The target is a peptidyl-prolyl cis-trans isomerase, or possibly one domain of it, from a class of enzymes that speed rotation about the peptide bond preceding proline. Its binding site is a patch of aromatic and aliphatic residues, bordered by basic side chains and a glycine-rich loop.

Target sequence: MRRLLCTSLLALTAATAAAQNDAAAAAKEPGAVVTPSGLVYRALKEGVGASPGATDRVRVHYRGTFLDGREFDSSYARKQPAEFALNRVIKCWTEGVQLMKVGGKARLTCPPAIAYGERGAGGVIPPNATLQFEIELLAINGK

Starting design, a helical minibinder of 76 residues: MSNKEEFEKDLEEFKEVAKKEDLSEEDKKNFEKIKEKPEEGIVKLLKKPNLSKEFKSGLFILLMIYAAVVEAEKNQ

Computed backbone of the complex, before any changes:
């Protein structure tokens, strides 16, 4: 029993360390903060006013890229913001957007453990992918 | 309401966007599959080259929401 727990902890730690190494360049940028989850958060523009809570609906513009810079999704490309409940998306967004204030813009670097994990998503998101997002917080609950 | 029920609600709202998309019969089948096999249906559609950016961006949001459903089910 003790051996299984130690093996599981070591495997978890190794996966977390590997994900943080993939985000190392982002973590070195001026103003970057690394949270306990491994999220690398960097404010690009300070907002004013409120920050959302985990159960709030938010309206954002965003651009998602892989580490090589290839864009996989963007609300800017379609010129229309996205809206969603913050507690119902990947953990990286749930945590990172709560750090923002309305009118702000942030860069989130999401290790796989707080994104799509070892599994990825059918080859559209590769296994163990670290993802980067630039997010502009436009509104909380329609305001 | 469960994360799965919230996903189905988001999918229902997305159907209005999908009605505007000129889907082939194959793509319609993949879209209808999303309710029962969300990742399979979404991923097959995302791999198609001629869908609008609005529709593809909506599919990525649904995929992100579904990833949260999967993660929540691991913790039960």
């Amino acid at each position: 029993m003790r051996r299984l727990l130690c093996t599981s902890l070591l495997a978890l730690t190794a996966a977390t360390a590997a994900a943080q190494n993939d985000a190392a360049a982002a973590a070195k940028e001026p103003g970057a903060v690394v949270t306990p989850s491994g999220l690398v958060y960097r404010a690009l523009k300070e907002g004013v006013g409120a920050s959302p809570g985990a159960t709030d609906r938010v309206r954002v513009h965003y651009r998602g890229t892989f580490l090589d810079g290839r864009e996989f999704d963007s609300s800017y490309a379609r010129k229309q913001p996205a809206e969603f409940a913050l507690n119902r998306v990947i953990k990286c967004w749930t945590e990172g957007v709560q750090l923002m204030k309305v009118g702000g813009k942030a860069r989130l670097t999401c290790p796989p453990a707080i994104a799509y994990g070892e599994r990825g998503a059918g080859g559209v998101i590769p296994p163990n992918a670290t993802l980067q997002f630039e997010i502009e917080l436009l509104a909380i609950n329609g305001k | 309401m469960s994360n799965k029920e919230e996903f189905e609600k988001d999918l229902e709202e997305f159907k209005e966007v999908a009605k505007k998309e000129d889907l082939s019969e194959e793509d319609k089948k993949n879209f209808e599959k999303i309710k029962e096999k969300p990742e399979e249906g979404i991923v097959k559609l995302l791999k198609k080259p001629n869908l609008s950016k609005e529709f593809k961006s909506g599919l990525f949001i649904l995929l992100m929401i579904y990833a949260a459903v999967v993660e929540a089910e691991k913790n039960q």

In the starting complex, binder helix 4 crosses the patch, meeting target Phe72, Val89, Ile90, Trp93, Tyr116 and Phe133. Helix 3 lies against the target loop from Arg119 to Val124, and helix 1 faces target Arg88. All structures and outcomes here are computed rather than measured, with binding predicted from a model's assessment of the interface. Each variant is made from, and compared with, the current lead, initially the starting design.

## Variant 1: position 43

With lysine in place of Val43, the design is expected to be a much weaker binder. This helix 3 valine rests against target Gly122 and Val124, a surface probably ill suited to a long, charged side chain. The variant cannot be placed reliably, so its contacts are unknown.

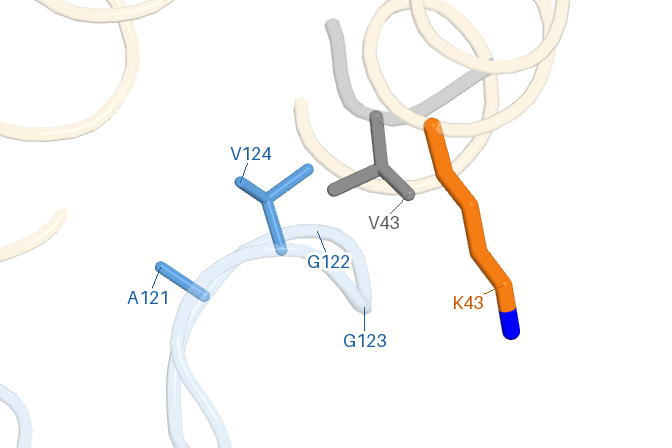
Lysine (orange) in place of Val43 (gray), with target residues Ala121 to Val124 in blue. Here and below, any dashes link polar atoms that lie close in one sampled model; a bond that most other predictions lack is treated as absent in the text.

## Variant 2: position 39

Valine in place of Glu39 comes out behind in the prediction. From helix 3, the glutamate forms a salt bridge with target Arg119 and a hydrogen bond to the target's Gly122 backbone. A valine side chain can do neither, which may explain the loss, although the new pose is uncertain.

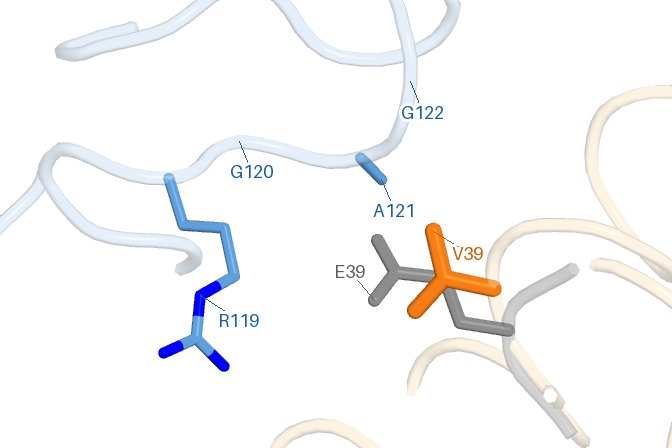
Valine in place of Glu39, beside target Arg119 to Gly122.

## Variant 3: position 67

Serine in place of Ala67 leaves the prediction essentially unchanged and is not adopted. Either small residue on helix 4 touches target Tyr116, though binder Ala68 loses contact with target Arg88. The hydroxyl seems tolerated but finds no hydrogen-bonding partner on the target.

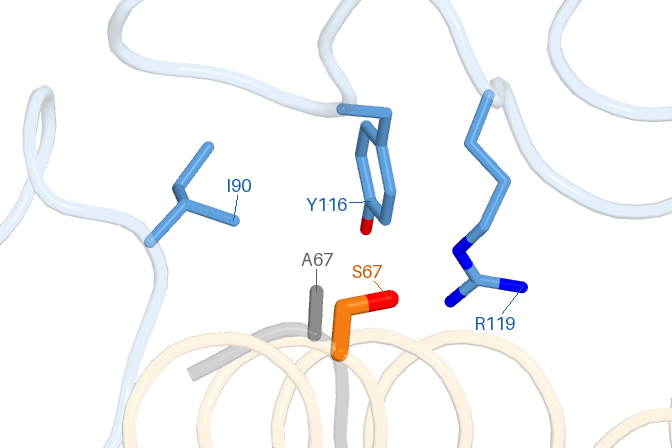
Serine in place of Ala67, near target Ile90, Tyr116 and Arg119.

## Variant 4: position 65

Tryptophan in place of Ile65 is inferior by the score. The helix 4 isoleucine only grazes target Arg88, whereas the indole lies against it, and binder Ile61 and Met64 now reach target Phe84. These added contacts do not explain the loss.

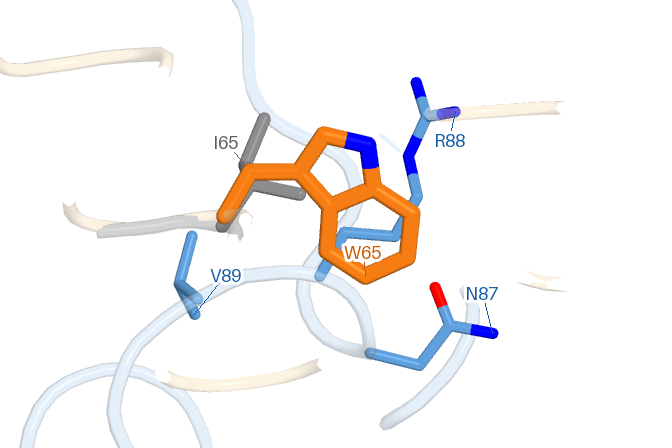
Tryptophan in place of Ile65, near target Asn87, Arg88 and Val89.

## Variant 5: position 64

Glutamate in place of Met64 is predicted to destabilize the complex severely. The methionine extends from helix 4 into a hydrophobic pocket formed by target Val89, Ile90, Trp93 and Phe133. No dependable pose emerges with glutamate, plausibly because burying a carboxylate there would strip away its water without compensation.

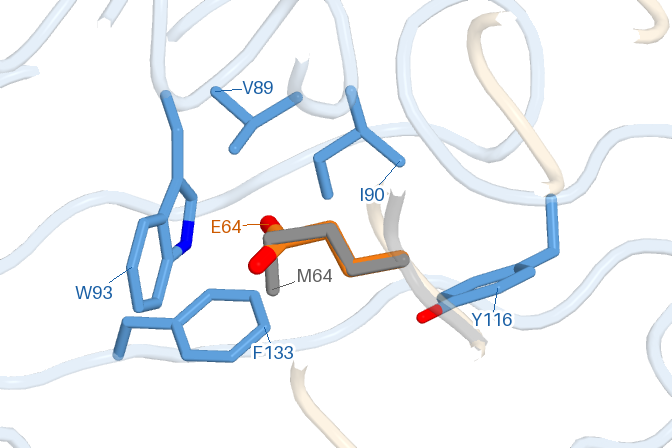
Glutamate in place of Met64, with target Val89, Ile90, Trp93 and Phe133.

## Variant 6: position 6

Tyrosine in place of Glu6 brings a large predicted gain, and this variant becomes the current lead. The helix 1 glutamate forms a salt bridge with target Arg88. Tyrosine gives that up but still lies against the arginine, while contacting target Ala85 and hydrogen-bonding to its backbone and to target Arg57. Its ring and hydroxyl apparently suit this rim better than a negative charge does. Binder Glu39 also gains contact with target Ala121.

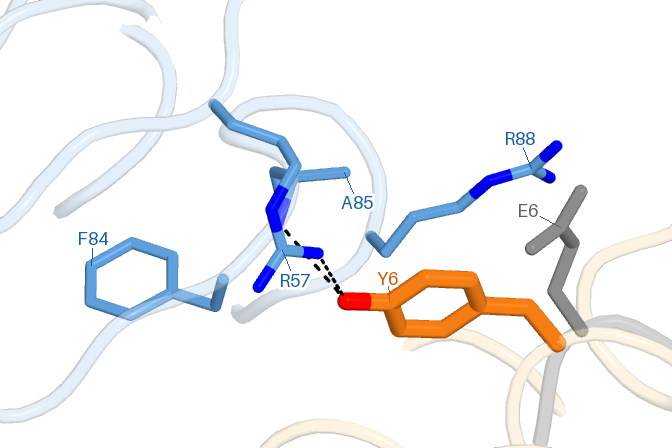
Tyrosine in place of Glu6, with target Arg57, Ala85 and Arg88.

## Variant 7: position 60

Leucine in place of Phe60 comes out far behind in the prediction. The phenyl ring on helix 4 spans target Phe72, Asp73 and Val124, while leucine reaches only Asp73, suggesting that it underfills the space. Binder Lys47 also loses its hold on target Gly122 and Val124, and binder Lys53 leaves target Ala77.

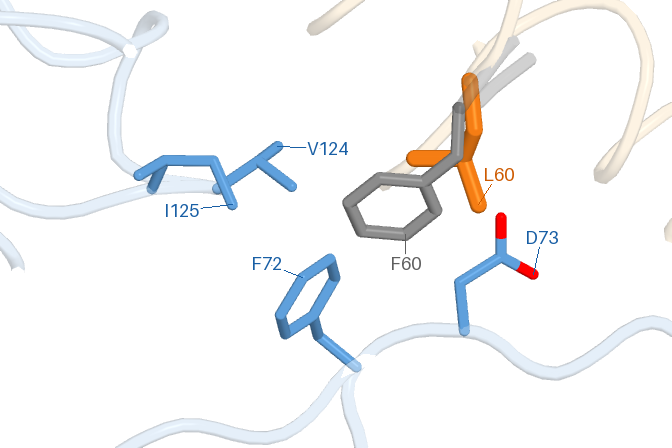
Leucine in place of Phe60, with target Phe72, Asp73 and Val124.

## Variant 8: position 64

Phenylalanine in place of Met64 gives a predicted loss. It stays in the pocket, adding contact with target Phe84 and a hydrogen bond from its backbone to target Tyr116, but no longer meets target Phe133. Binder Ser57 loses a bond to the target's Ser74 backbone, and binder Ile61 shifts from target Tyr62 to Phe84. A rigid ring may fit less well than flexible methionine.

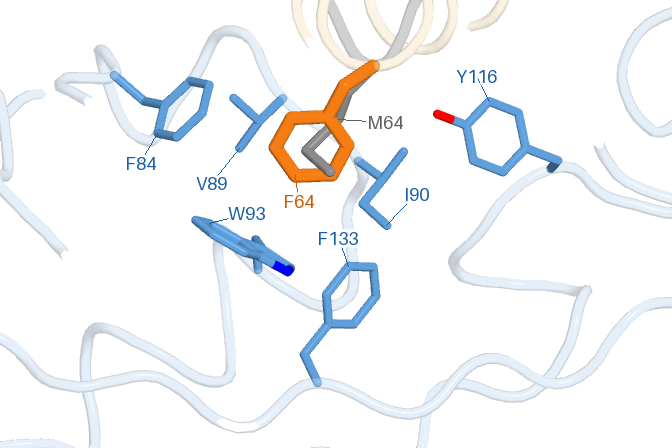
Phenylalanine in place of Met64, with target Phe84, Trp93, Tyr116 and Phe133.

## Variant 9: position 6

With phenylalanine in place of Tyr6, a weaker binder is expected. The ring still meets target Arg88, but the bond to target Arg57 and all contact with target Ala85 disappear, as does a bond from the binder's Met1 backbone to Arg88. Since only the hydroxyl is removed, it probably supplies part of tyrosine's advantage.

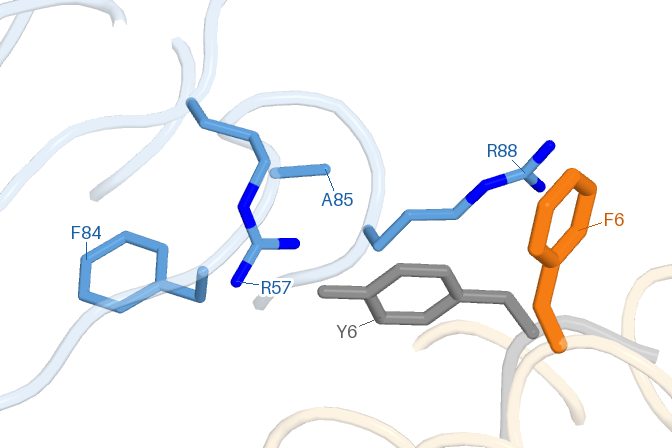
Phenylalanine in place of Tyr6, with target Arg57, Ala85 and Arg88.

## Variant 10: position 57

Tyrosine in place of Ser57 is predicted to destabilize the complex. This helix 4 serine hydrogen-bonds to target Asp73, Arg78 and the Ser74 backbone. Tyrosine touches those residues and target Ala77 but makes none of the bonds, and the added surface apparently fails to compensate.

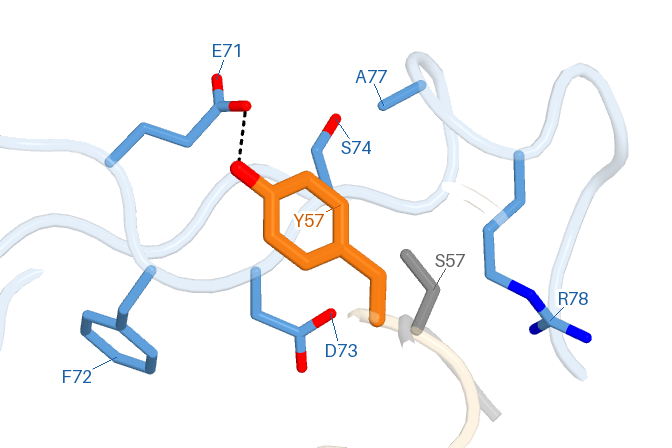
Tyrosine in place of Ser57, with target Asp73, Ser74, Ala77 and Arg78.

## Variant 11: position 3

Phenylalanine in place of Asn3 is about level by the score and is not kept. At this helix 1 position, a hydrogen bond to target Arg88 gives way to ring contact with it, perhaps an even trade. Binder Ala68 also parts from that arginine.

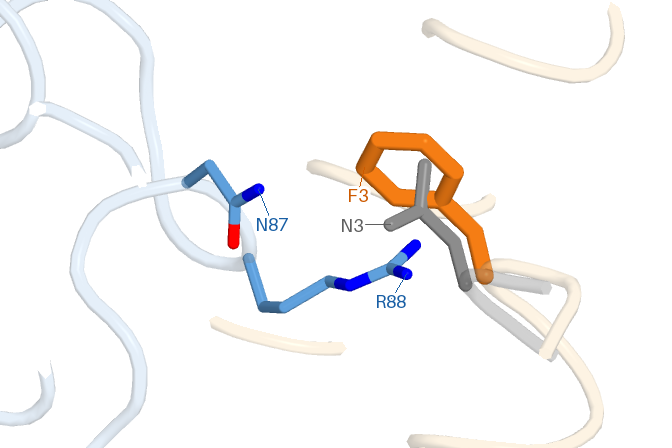
Phenylalanine in place of Asn3, beside target Asn87 and Arg88.

## Variant 12: position 43

Glutamate in place of Val43 is inferior by the score. The side chain keeps contact with target Gly122 but exchanges target Val124 for Gly123, and binder Lys47 disengages from this loop. Together with the lysine result, this suggests that either charge is a poor substitute for a nonpolar contact.

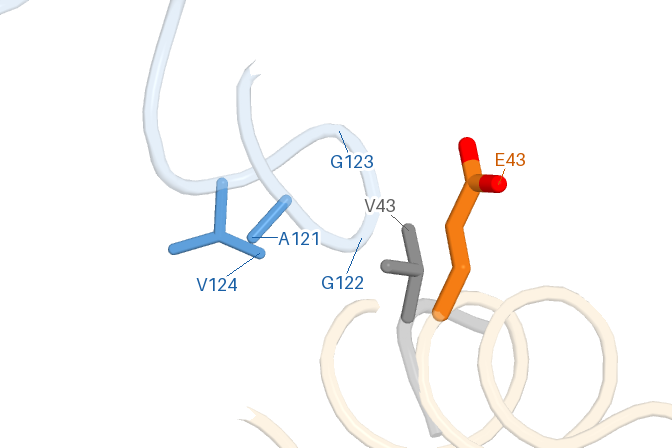
Glutamate in place of Val43, beside target Ala121 to Val124.

## Variant 13: position 67

Phenylalanine in place of Ala67 causes a large predicted loss. Contact with target Tyr116 persists, but binder Tyr6 loses its hydrogen bonds to target Arg57 and Ala85, and binder Met1 its bond to target Arg88. As serine is tolerated, bulk is the likely problem, perhaps displacing the binder enough to disturb helix 1.

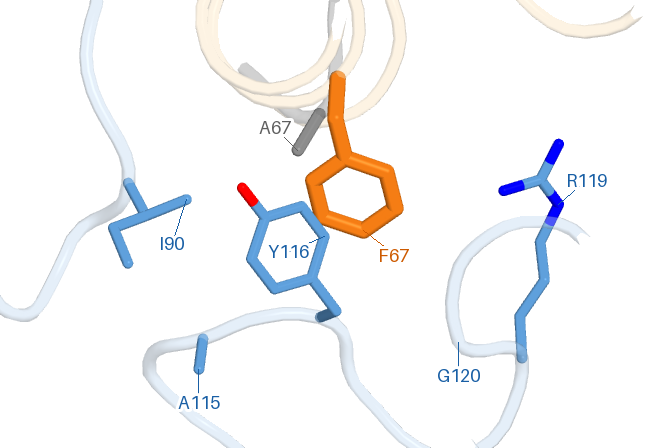
Phenylalanine in place of Ala67, near target Ile90, Tyr116 and Arg119.

## Variant 14: position 3

Methionine in place of Asn3 comes out behind in the prediction. It rests against target Arg88 without asparagine's hydrogen bond. Phenylalanine makes the same exchange at no evident cost, so the contacts leave the difference unexplained.

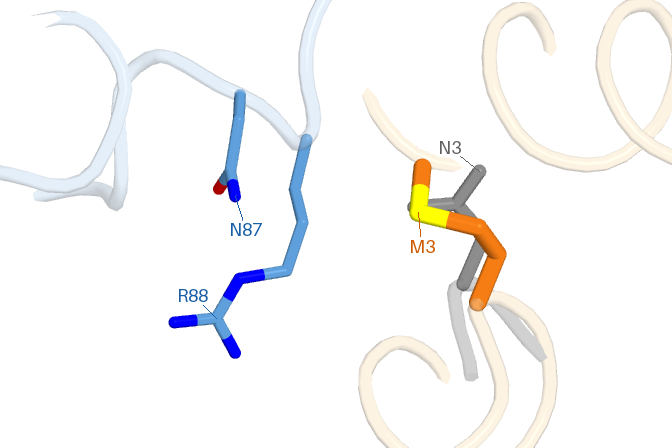
Methionine in place of Asn3, beside target Asn87 and Arg88.

## Variant 15: position 6

Aspartate in place of Tyr6 is expected to yield a far weaker binder. A salt bridge to target Arg88 returns, but the links to target Arg57 and Ala85 vanish, along with binder Met1's bond to Arg88. As with glutamate, charge pairing seems worth less than tyrosine's reach.

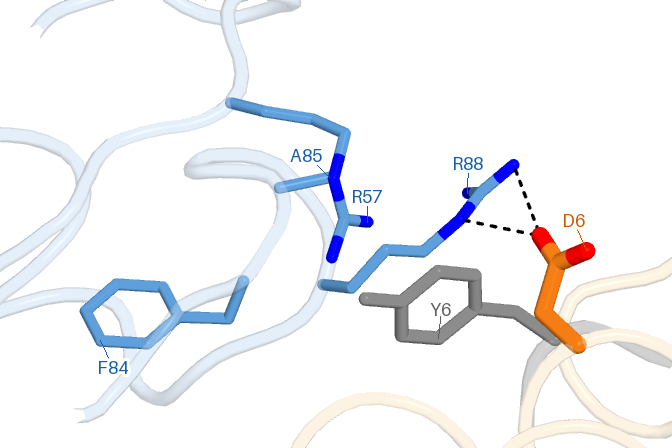
Aspartate in place of Tyr6, with target Arg57, Ala85 and Arg88.

## Variant 16: position 53

Serine in place of Lys53 makes no appreciable difference to the prediction, and lysine is retained. The contact moves from target Ala77 to Arg78, suggesting that this site near the start of helix 4 is peripheral.

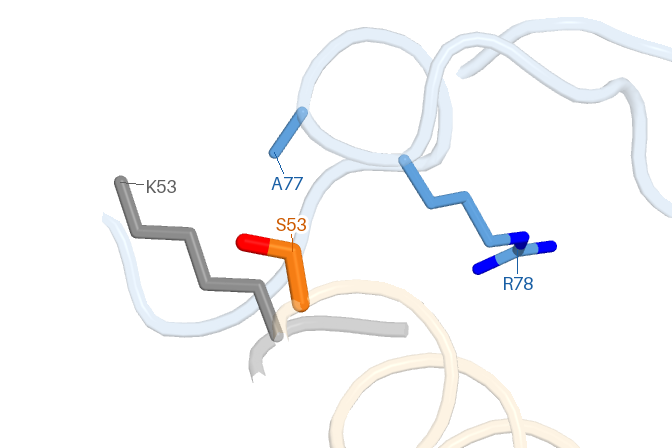
Serine in place of Lys53, beside target Ala77 and Arg78.

## Variant 17: position 60

Tryptophan in place of Phe60 is predicted to stabilize the complex and joins Tyr6 in the current lead. The indole preserves the contacts with target Phe72, Asp73 and Val124, extends to target Ile125, and hydrogen-bonds to the Phe72 backbone. Its broader face and ring NH plausibly both contribute.

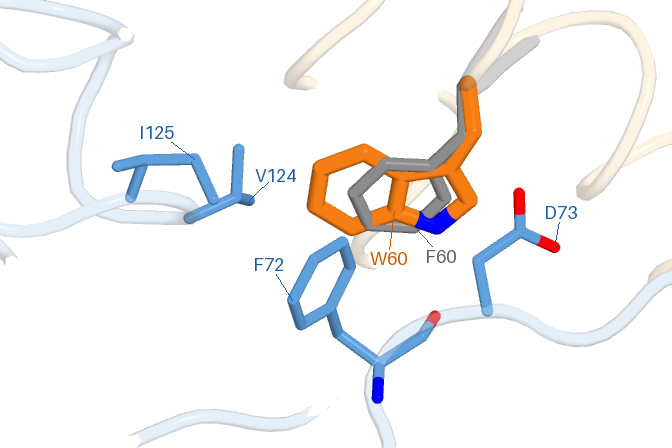
Tryptophan in place of Phe60, with target Phe72, Asp73, Val124 and Ile125.

## Variant 18: position 60

Methionine in place of Trp60 is far inferior by the score. It still touches target Phe72, Asp73 and Val124 but loses target Ile125 and the hydrogen bond, while binder Lys47 slips off Val124. Like the leucine result, this implies that hydrophobicity alone cannot replace a broad aromatic ring.

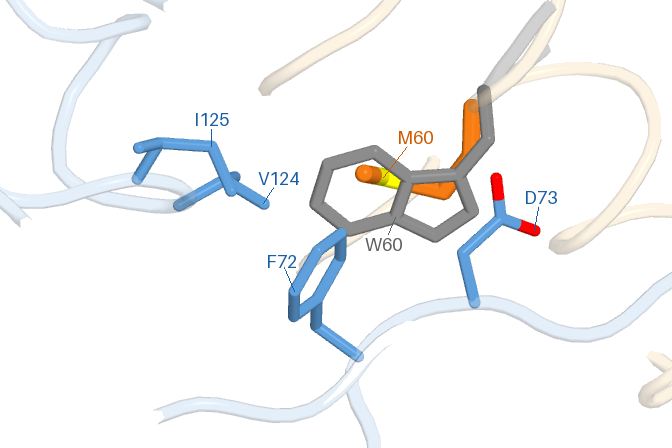
Methionine in place of Trp60, with target Phe72, Asp73, Val124 and Ile125.

## Variant 19: position 57

Histidine in place of Ser57 comes out ahead in the prediction and is carried forward. In the Trp60 design, serine hydrogen-bonds to target Tyr62, Asp73 and Arg78. Histidine keeps the Asp73 bond while nestling against target Tyr62, Ser74, Ser75 and Arg78. Adding surface without losing that bond may be what separates it from tyrosine. Elsewhere, binder Glu39 bonds to the target's Gly122 backbone, the binder's Glu54 backbone bonds to target Arg78, and binder Ile61 moves from target Tyr62 to Phe84.

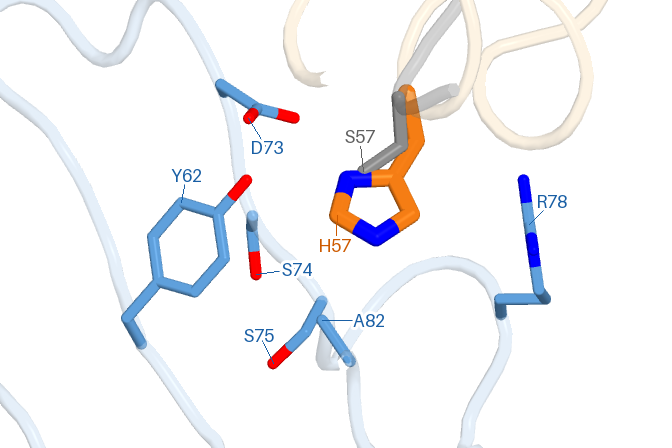
Histidine in place of Ser57, with target Tyr62, Asp73, Ser74, Ser75 and Arg78.

## The resulting design and the target's preferences

The best design carries tyrosine in place of Glu6, histidine in place of Ser57 and tryptophan in place of Phe60. It is expected to be a much stronger binder than the starting design, and its interface is modelled with confidence.

Final sequence: MSNKEYFEKDLEEFKEVAKKEDLSEEDKKNFEKIKEKPEEGIVKLLKKPNLSKEFKHGLWILLMIYAAVVEAEKNQ

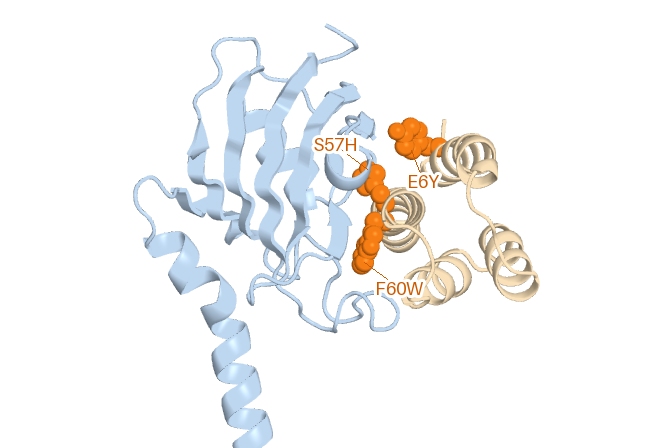
The final complex, with the target pale blue, the binder pale orange and side chains that differ from the start as orange spheres.

The predictions favor an interface centered on binder helix 4. Position 60 does best with a large aromatic residue, particularly tryptophan, between target Phe72 and Ile125. Position 64 suits a flexible, nonpolar methionine in the target's Trp93 pocket, and position 67 a small residue against target Tyr116. At position 57, histidine combines close contact with a hydrogen bond to target Asp73.

On the flanks, the predictions favor tyrosine at binder position 6, linking target Arg57, Ala85 and Arg88, while binder Glu39 pairs with target Arg119 and binder Val43 covers target Val124. They disfavor charge at binder position 43, acidic residues at 6 and 64, aliphatic residues at 39 and 60, and bulky rings at 64, 65 and 67. Extra contact alone does not ensure a predicted gain: each favored change adds a ring that both fits against the target and offers it a hydrogen bond.